Changing a minibinder against an Anaerostipes NlpC/P60 family protein

The target was an NlpC/P60 family protein from Anaerostipes, with this sequence: MLTGVDCSGFTMKIFQHFGYYLPHSSIFQRSYGTAVSWANKQPGDLICYNAINGIGHVGIYIGNNRVIHAGSTATGIHTSVANYRSVNCVRRIVR

The starting binder was an 88-residue miniprotein: EDEEEEITEEEVQELKEEAKEENGEEMVAQLTSLVEALAKAIGGKVLVAYIGEKTTTNEDGTTTTTIVLRIVYRAKDGKYYVKDIPLT

Backbone model:
Amino acid sequence: MLTGVDCSGFTMKIFQHFGYYLPHSSIFQRSYGTAVSWANKQPGDLICYNAINGIGHVGIYIGNNRVIHAGSTATGIHTSVANYRSVNCVRRIVR
Amino acid sequence: EDEEEEITEEEVQELKEEAKEENGEEMVAQLTSLVEALAKAIGGKVLVAYIGEKTTTNEDGTTTTTIVLRIVYRAKDGKYYVKDIPLT
């Protein structure tokens, strides 16, 4: 059972462990790190998705056009196609 | 905070098998590569990473189950370690 984790909490806790601060907000995470084009995304980059009804979303790119993310409390941690929903930006946190 | 625990080579193999059972081979490979990409600060070689559970017993006898990113690695000292990043 992989429920009980929200999307920005998932990214925040992982990156915090590796020494990188991220806020507990998918919208504010769009401002961290450096901008990366879609073509240049690499494993470890954040994929930040456009808000739907004011609710944003974020995951971590893991290569092969896949993102790992906490979908909703009900769906838990899983992988999806990296652009399974409209992408706002890609951010590289690790330099 | 980080709680590294030294483990034996036999325990490494047990955790590799657990990783496949809990996450499947493809997800394990992807998580392991991700942790290697992030883990400049670990100072060792990542052997396997996966999403697992950690159950602890509280002082009142109840238990707490935490979802973790579990990372198994071999440090520069040649020893094997596991650490858990709590996700919940």

Every structure and every change in binding described here was computed, not measured.

We began with L87N. The binder's Leu87, in a loop, lay against the target's Phe10 and Ile14. Predicted binding after this change was about the same, and the starting design remained the template, the best design so far. Asn87 made no lasting contact, but the binder shifted on the target and its Leu31, Ile51 and Ile67 found new partners, which may have offset the loss.

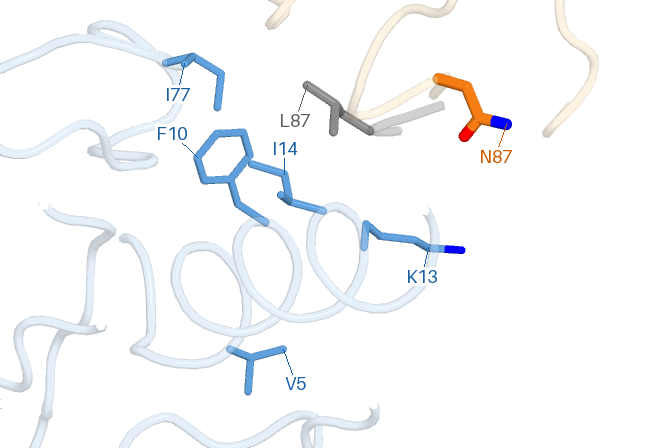
L87N near the target's Phe10 and Ile14, with the old side chain gray, the new one orange and target residues blue. The close-ups each come from a single predicted structure, whose polar contacts are dashed; a bond that most other predictions lack is treated as absent in the text.

Next came I71Y, on the binder's second strand, where Ile71 only grazed the target's Phe18. What this did to predicted binding was strengthen it, and the mutant became the template. Tyr71 rested against the target's His17 and Phe18 and hydrogen-bonded to His17. Its longer, aromatic side chain probably bridged a gap that isoleucine left open, bringing a polar group within reach of the histidine.

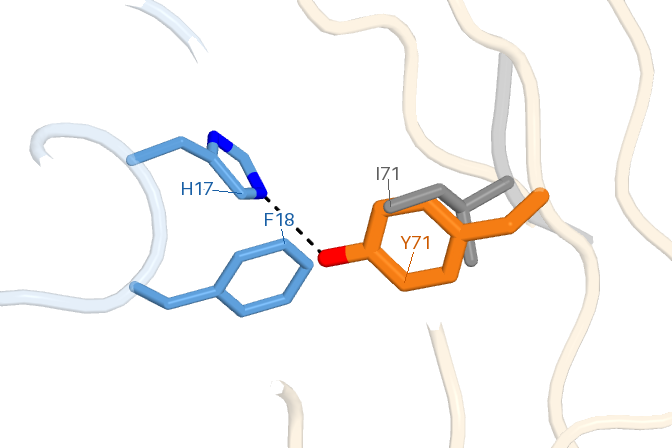
I71Y beside the target's His17 and Phe18.

One mutant combined L31F and L87F. Leu31, on the binder's second helix, touched the target's Ile68, while Leu87 now touched Phe10, Ile14 and Ile77. Benchmarked against the template, it ranked lower for predicted binding. Phe31 added the target's Ile77, and Phe87 gave up Ile77 but reached Leu2 and Lys13. Meanwhile the binder's Leu69 lost the target's Ile14, and its Thr88 lost a hydrogen bond to Lys13. The rings may have displaced their neighbors, though we cannot say which mattered.

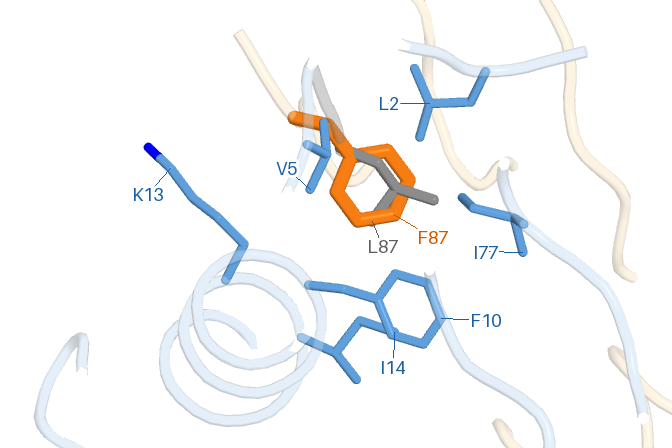
L87F among the target's Leu2, Phe10, Lys13, Ile14 and Ile77.

We then had L69R with L87G. The target's Ile14 touched both of these leucines, including Leu69 on the second strand. Together the changes were expected to lower affinity sharply. Arg69 merely brushed the target's Phe10, Ile14 and Ile77, Gly87 made no stable contact, and the binder's Tyr71 stopped packing against His17. Offering a hydrophobic patch a charge while removing a nonpolar side chain was plausibly costly, but the two effects were not separated.

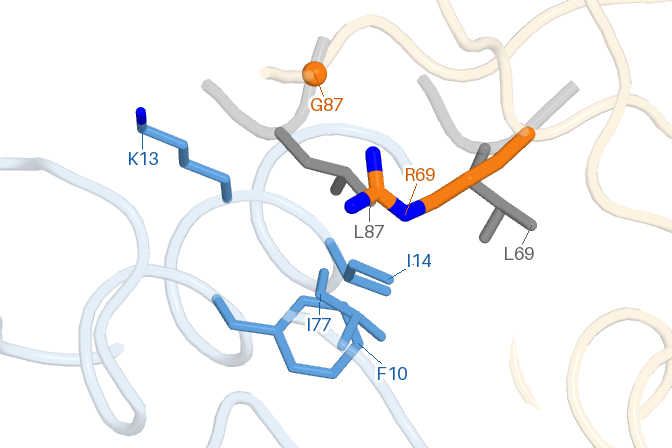
L87G and L69R by the target's Phe10, Lys13, Ile14 and Ile77.

I67T changed a second-strand residue that only skimmed the target's Ile77. The mutant's predicted affinity was roughly maintained, and the template stayed. Thr67 had no regular partner, and the binder's Thr88 lost its backbone hydrogen bond to the target's Lys13. Ile67 had apparently contributed little.

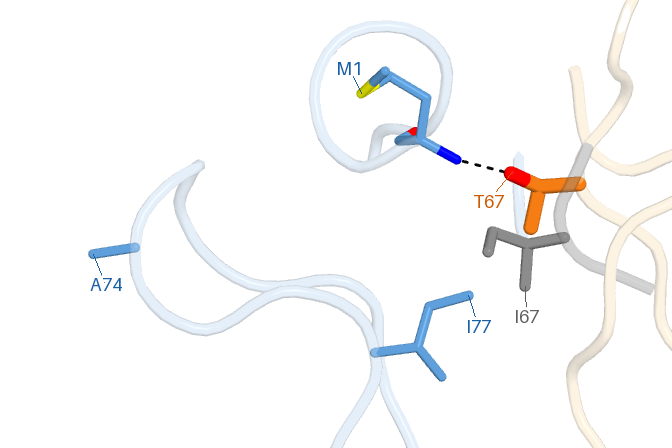
I67T near the target's Met1, Ala74 and Ile77.

L38K and K83E came together. Leu38, on the second helix, sat against the target's Phe15 and Phe18, and Lys83, on the third strand, had slight contact with His17. This mutant lost much of its predicted affinity. Yet Lys38 kept both phenylalanines, added the target's Gly44 and Val94, and hydrogen-bonded to the Gly44 backbone, while Glu83 hydrogen-bonded to His17. The binder's Val35 did lose Phe18. Burying lysine's charge may have cost more than the new bonds repaid, although Glu83 could also have contributed.

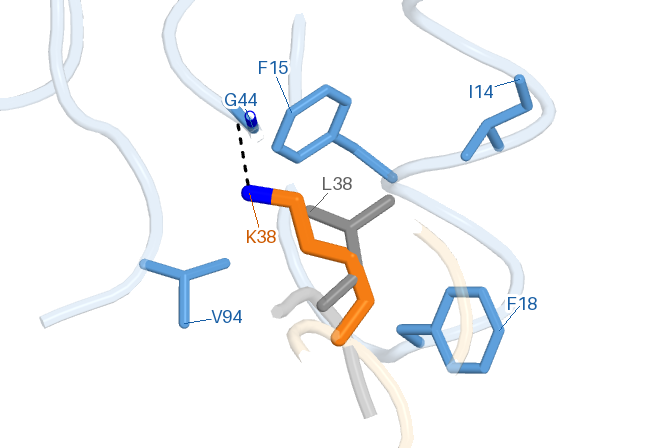
L38K among the target's Phe15, Phe18, Gly44 and Val94.

Y71P replaced the tyrosine that met the target's His17 and Phe18. Predicted binding after this change was greatly reduced. Pro71 held on to neither residue. Proline also lacks the backbone NH used in strand pairing, so it may have disturbed the sheet as well.

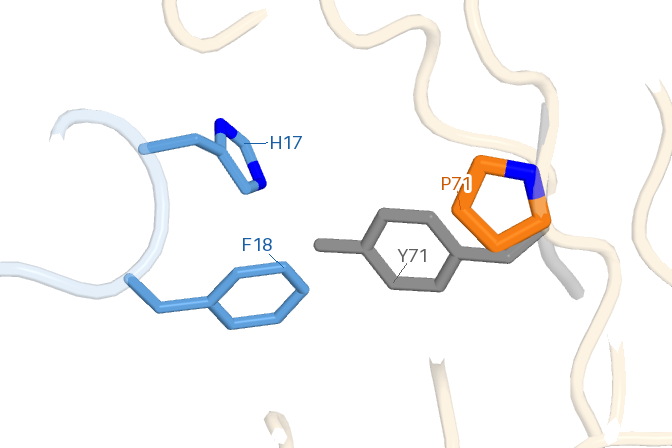
Y71P beside the target's His17 and Phe18.

Another mutant paired Y71W with L87K, replacing that same tyrosine and the leucine on the target's Phe10, Ile14 and Ile77. What the pair did to predicted binding was weaken it severely. Trp71 still lay against His17 and Phe18 but formed no hydrogen bond, Lys87 found no firm contact, and the binder's Ile85 lost Phe18. Either the missing hydroxyl or a charge beside the hydrophobic patch could have been responsible.

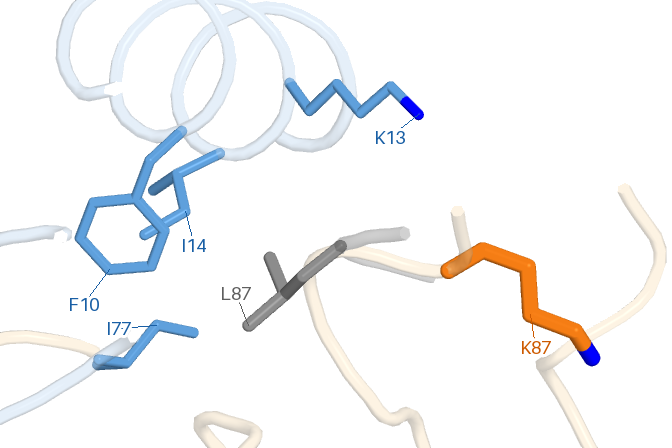
L87K near the target's Phe10, Lys13, Ile14 and Ile77.

Then came A41R with T88Q. Ala41, on the second helix, had no settled contact, and Thr88, at the binder's C-terminus, hydrogen-bonded through its backbone to the target's Lys13. Set against the template, this mutant ranked higher for predicted binding, and both changes were carried forward. Arg41 just reached the target's Tyr20. Gln88 kept the Lys13 bond, touched Val5 and hydrogen-bonded to the backbone of Thr3. Longer polar side chains probably extended the rim of the interface, though neither can be credited alone.

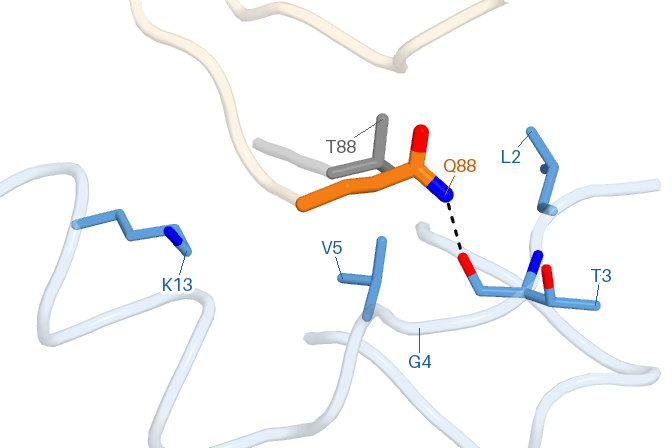
T88Q near the target's Thr3, Val5 and Lys13.

A37N was combined with I85Y. Ala37, on the second helix, touched the target's Pro43, and Ile85, on the third strand, lay on His17 and Phe18. These changes were expected to lower affinity substantially. Asn37 retained only a glancing contact with Pro43, and Tyr85 traded Phe18 for Lys13. Both larger, more polar residues may have fitted poorly, and their shares of the loss are unknown.

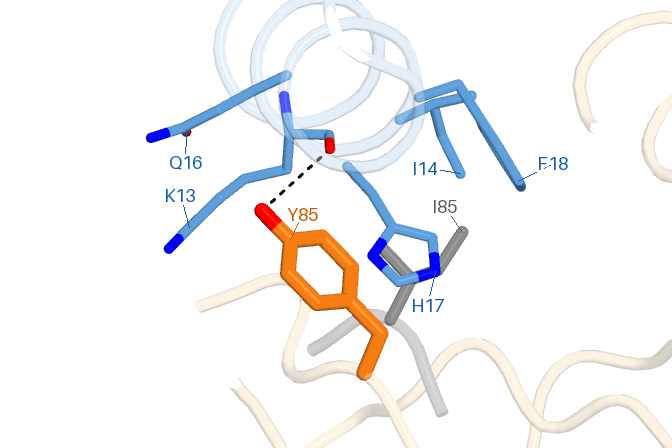
I85Y by the target's Lys13, His17 and Phe18.

I51L altered a first-strand residue resting on the target's Ile77. The mutant's predicted affinity was essentially maintained, so the template stood. Leu51 made the same contact, suggesting that either branched hydrocarbon could serve here.

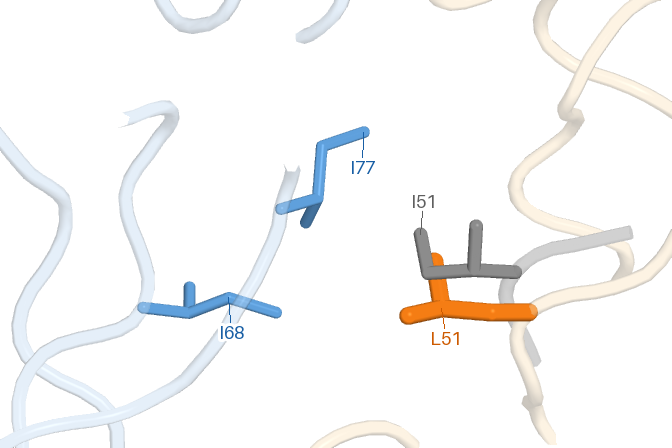
I51L beside the target's Ile68 and Ile77.

I85M changed only the isoleucine lying on the target's His17 and Phe18. This mutant lost a great deal of predicted affinity. Met85 kept both contacts and added Ile14, but the binder's Leu69 lost Ile14 and its Ile51 lost Ile77. Methionine's own contacts do not explain the drop. Perhaps the compact, beta-branched isoleucine better supported the strand and the packing around it.

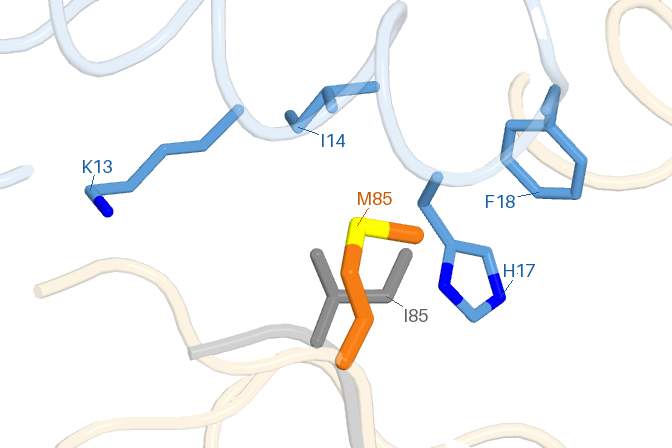
I85M among the target's Lys13, Ile14, His17 and Phe18.

Y71I restored the original residue in place of the tyrosine bonded to the target's His17. Predicted binding after this reversal was strongly reduced. Ile71 again hardly reached Phe18, and the binder's Gln88 lost its bond to the target's Thr3. The binder's Asp2 picked up a hydrogen bond to His17, evidently without making up the difference. This supported the idea that tyrosine's ring and hydroxyl suited the site.

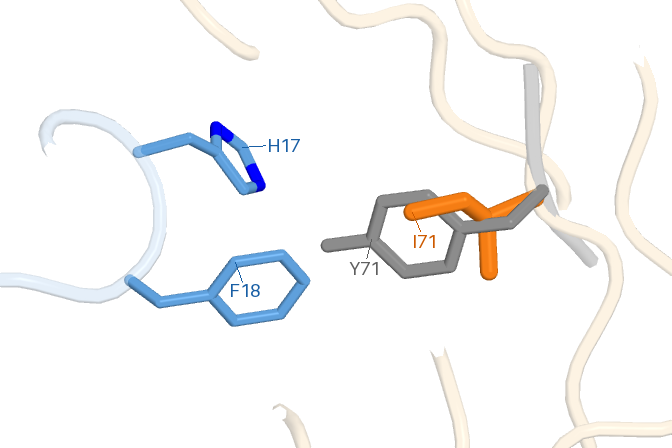
Y71I beside the target's His17 and Phe18.

L38G removed the side chain that sat against the target's Phe15 and Phe18. The effect on predicted binding was to weaken it considerably. Gly38 lost Phe15 and scarcely touched Phe18. It probably left a hollow over this hydrophobic surface, and glycine also tends to destabilize helices.

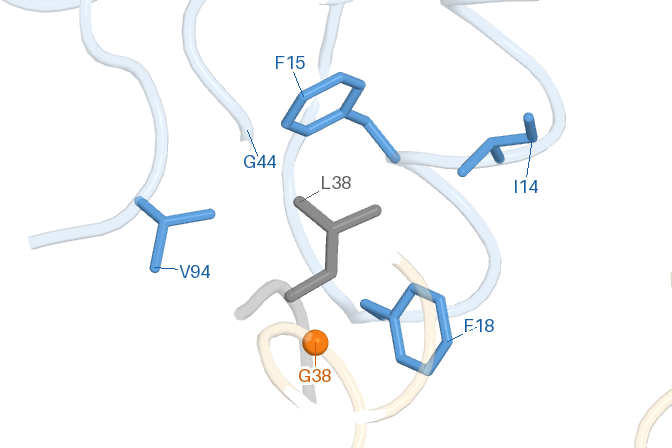
L38G among the target's Ile14, Phe15 and Phe18.

I67H arrived with K83M. In this template Ile67 touched the target's Leu2, and Lys83 lightly touched His17. Benchmarked against it, the mutant ranked about equally for predicted binding, and neither change was kept. His67 still met Leu2, and Met83 settled more closely on His17. Both positions seemed tolerant, unless opposing effects cancelled.

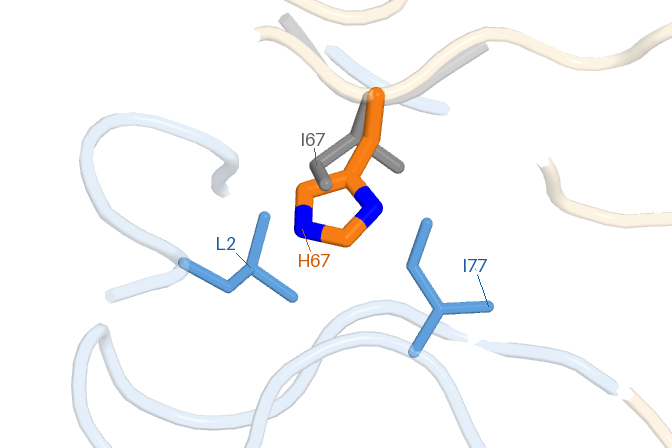
I67H near the target's Leu2 and Ile77.

L34A shortened a second-helix residue that lay against the target's Ile60 and Ile62. This change was expected to raise affinity, and the mutant became the template. Ala34 kept Ile62 and exchanged Ile60 for Pro43. Along the same helix, Met27 gained the target's Thr79, Leu38 gained Gly44, and Arg41 hydrogen-bonded to the backbone of Gly19, although Gln88 in the tail lost its bond to Thr3. The smaller side chain probably let the helix sit closer while still favoring a helical backbone.

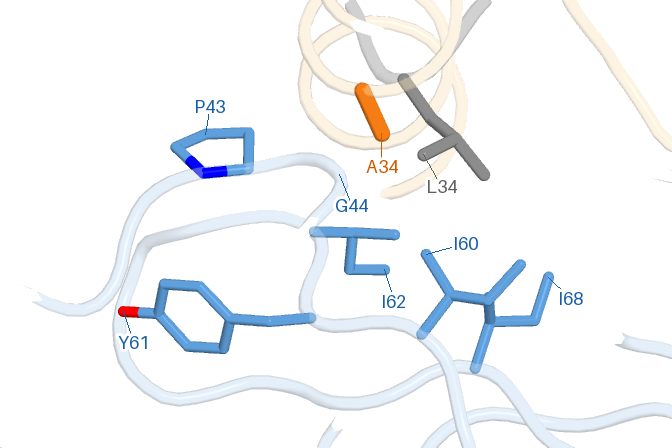
L34A among the target's Pro43, Ile60 and Ile62.

L38E replaced the leucine now touching the target's Phe15, Phe18 and Gly44. The mutant's predicted affinity decreased steeply. No reliable bound arrangement emerged, so there were no new contacts to interpret. A carboxylate would be costly to bury against two phenylalanines, which fits the view, also suggested by the glycine and lysine mutants, that this site favored nonpolar bulk.

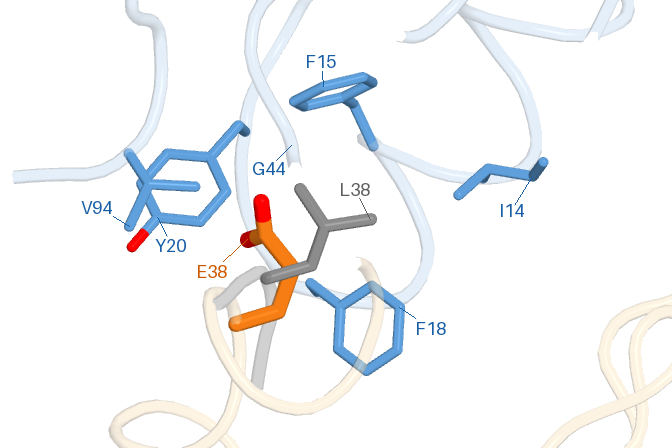
L38E, laid onto the earlier design's pose, near the target's Phe15, Phe18 and Gly44.

The best design therefore carried L34A, A41R, I71Y and T88Q. Its predicted binding was far better than that of the starting design, and its interface was modelled with confidence. This was its sequence: EDEEEEITEEEVQELKEEAKEENGEEMVAQLTSAVEALAKRIGGKVLVAYIGEKTTTNEDGTTTTTIVLRYVYRAKDGKYYVKDIPLQ

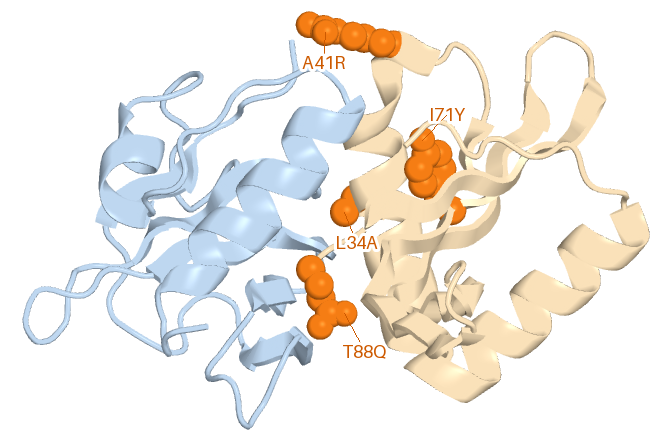
The final complex, with the target pale blue, the binder pale orange and side chains differing from the start as orange spheres.

So what did this target want? The predictions favored close, mostly nonpolar packing on its helical surface from Phe10 to Phe18. On the binder, that meant leucine at 38 against the target's Phe15 and Phe18, isoleucine at 85 over Ile14, His17 and Phe18, and tyrosine at 71, supplying both a ring and a hydrogen bond to His17. The binder's Leu69 and Leu87 covered the target's Ile14, though the case for them was weaker: the losses came from double mutants, and asparagine at 87 was tolerated in the starting design.

The predictions also favored a small residue at binder position 34, facing the target's Pro43 and Ile62, and the long polar pair Arg41 and Gln88 at the rim. Of that pair, Arg41 held hydrogen bonds in the final model, to the target's Gly19 and Tyr20. Position 51 accepted leucine, and 67 and 83 appeared to allow some freedom. What the predictions argued against was glycine or a charge at 38, proline or isoleucine at 71, methionine at 85 and, less certainly, extra bulk or charge around the target's Ile14. Several mutants gained contacts and still lost predicted affinity, so the fit of each side chain with its neighbors appeared to matter more than how much of the target it touched.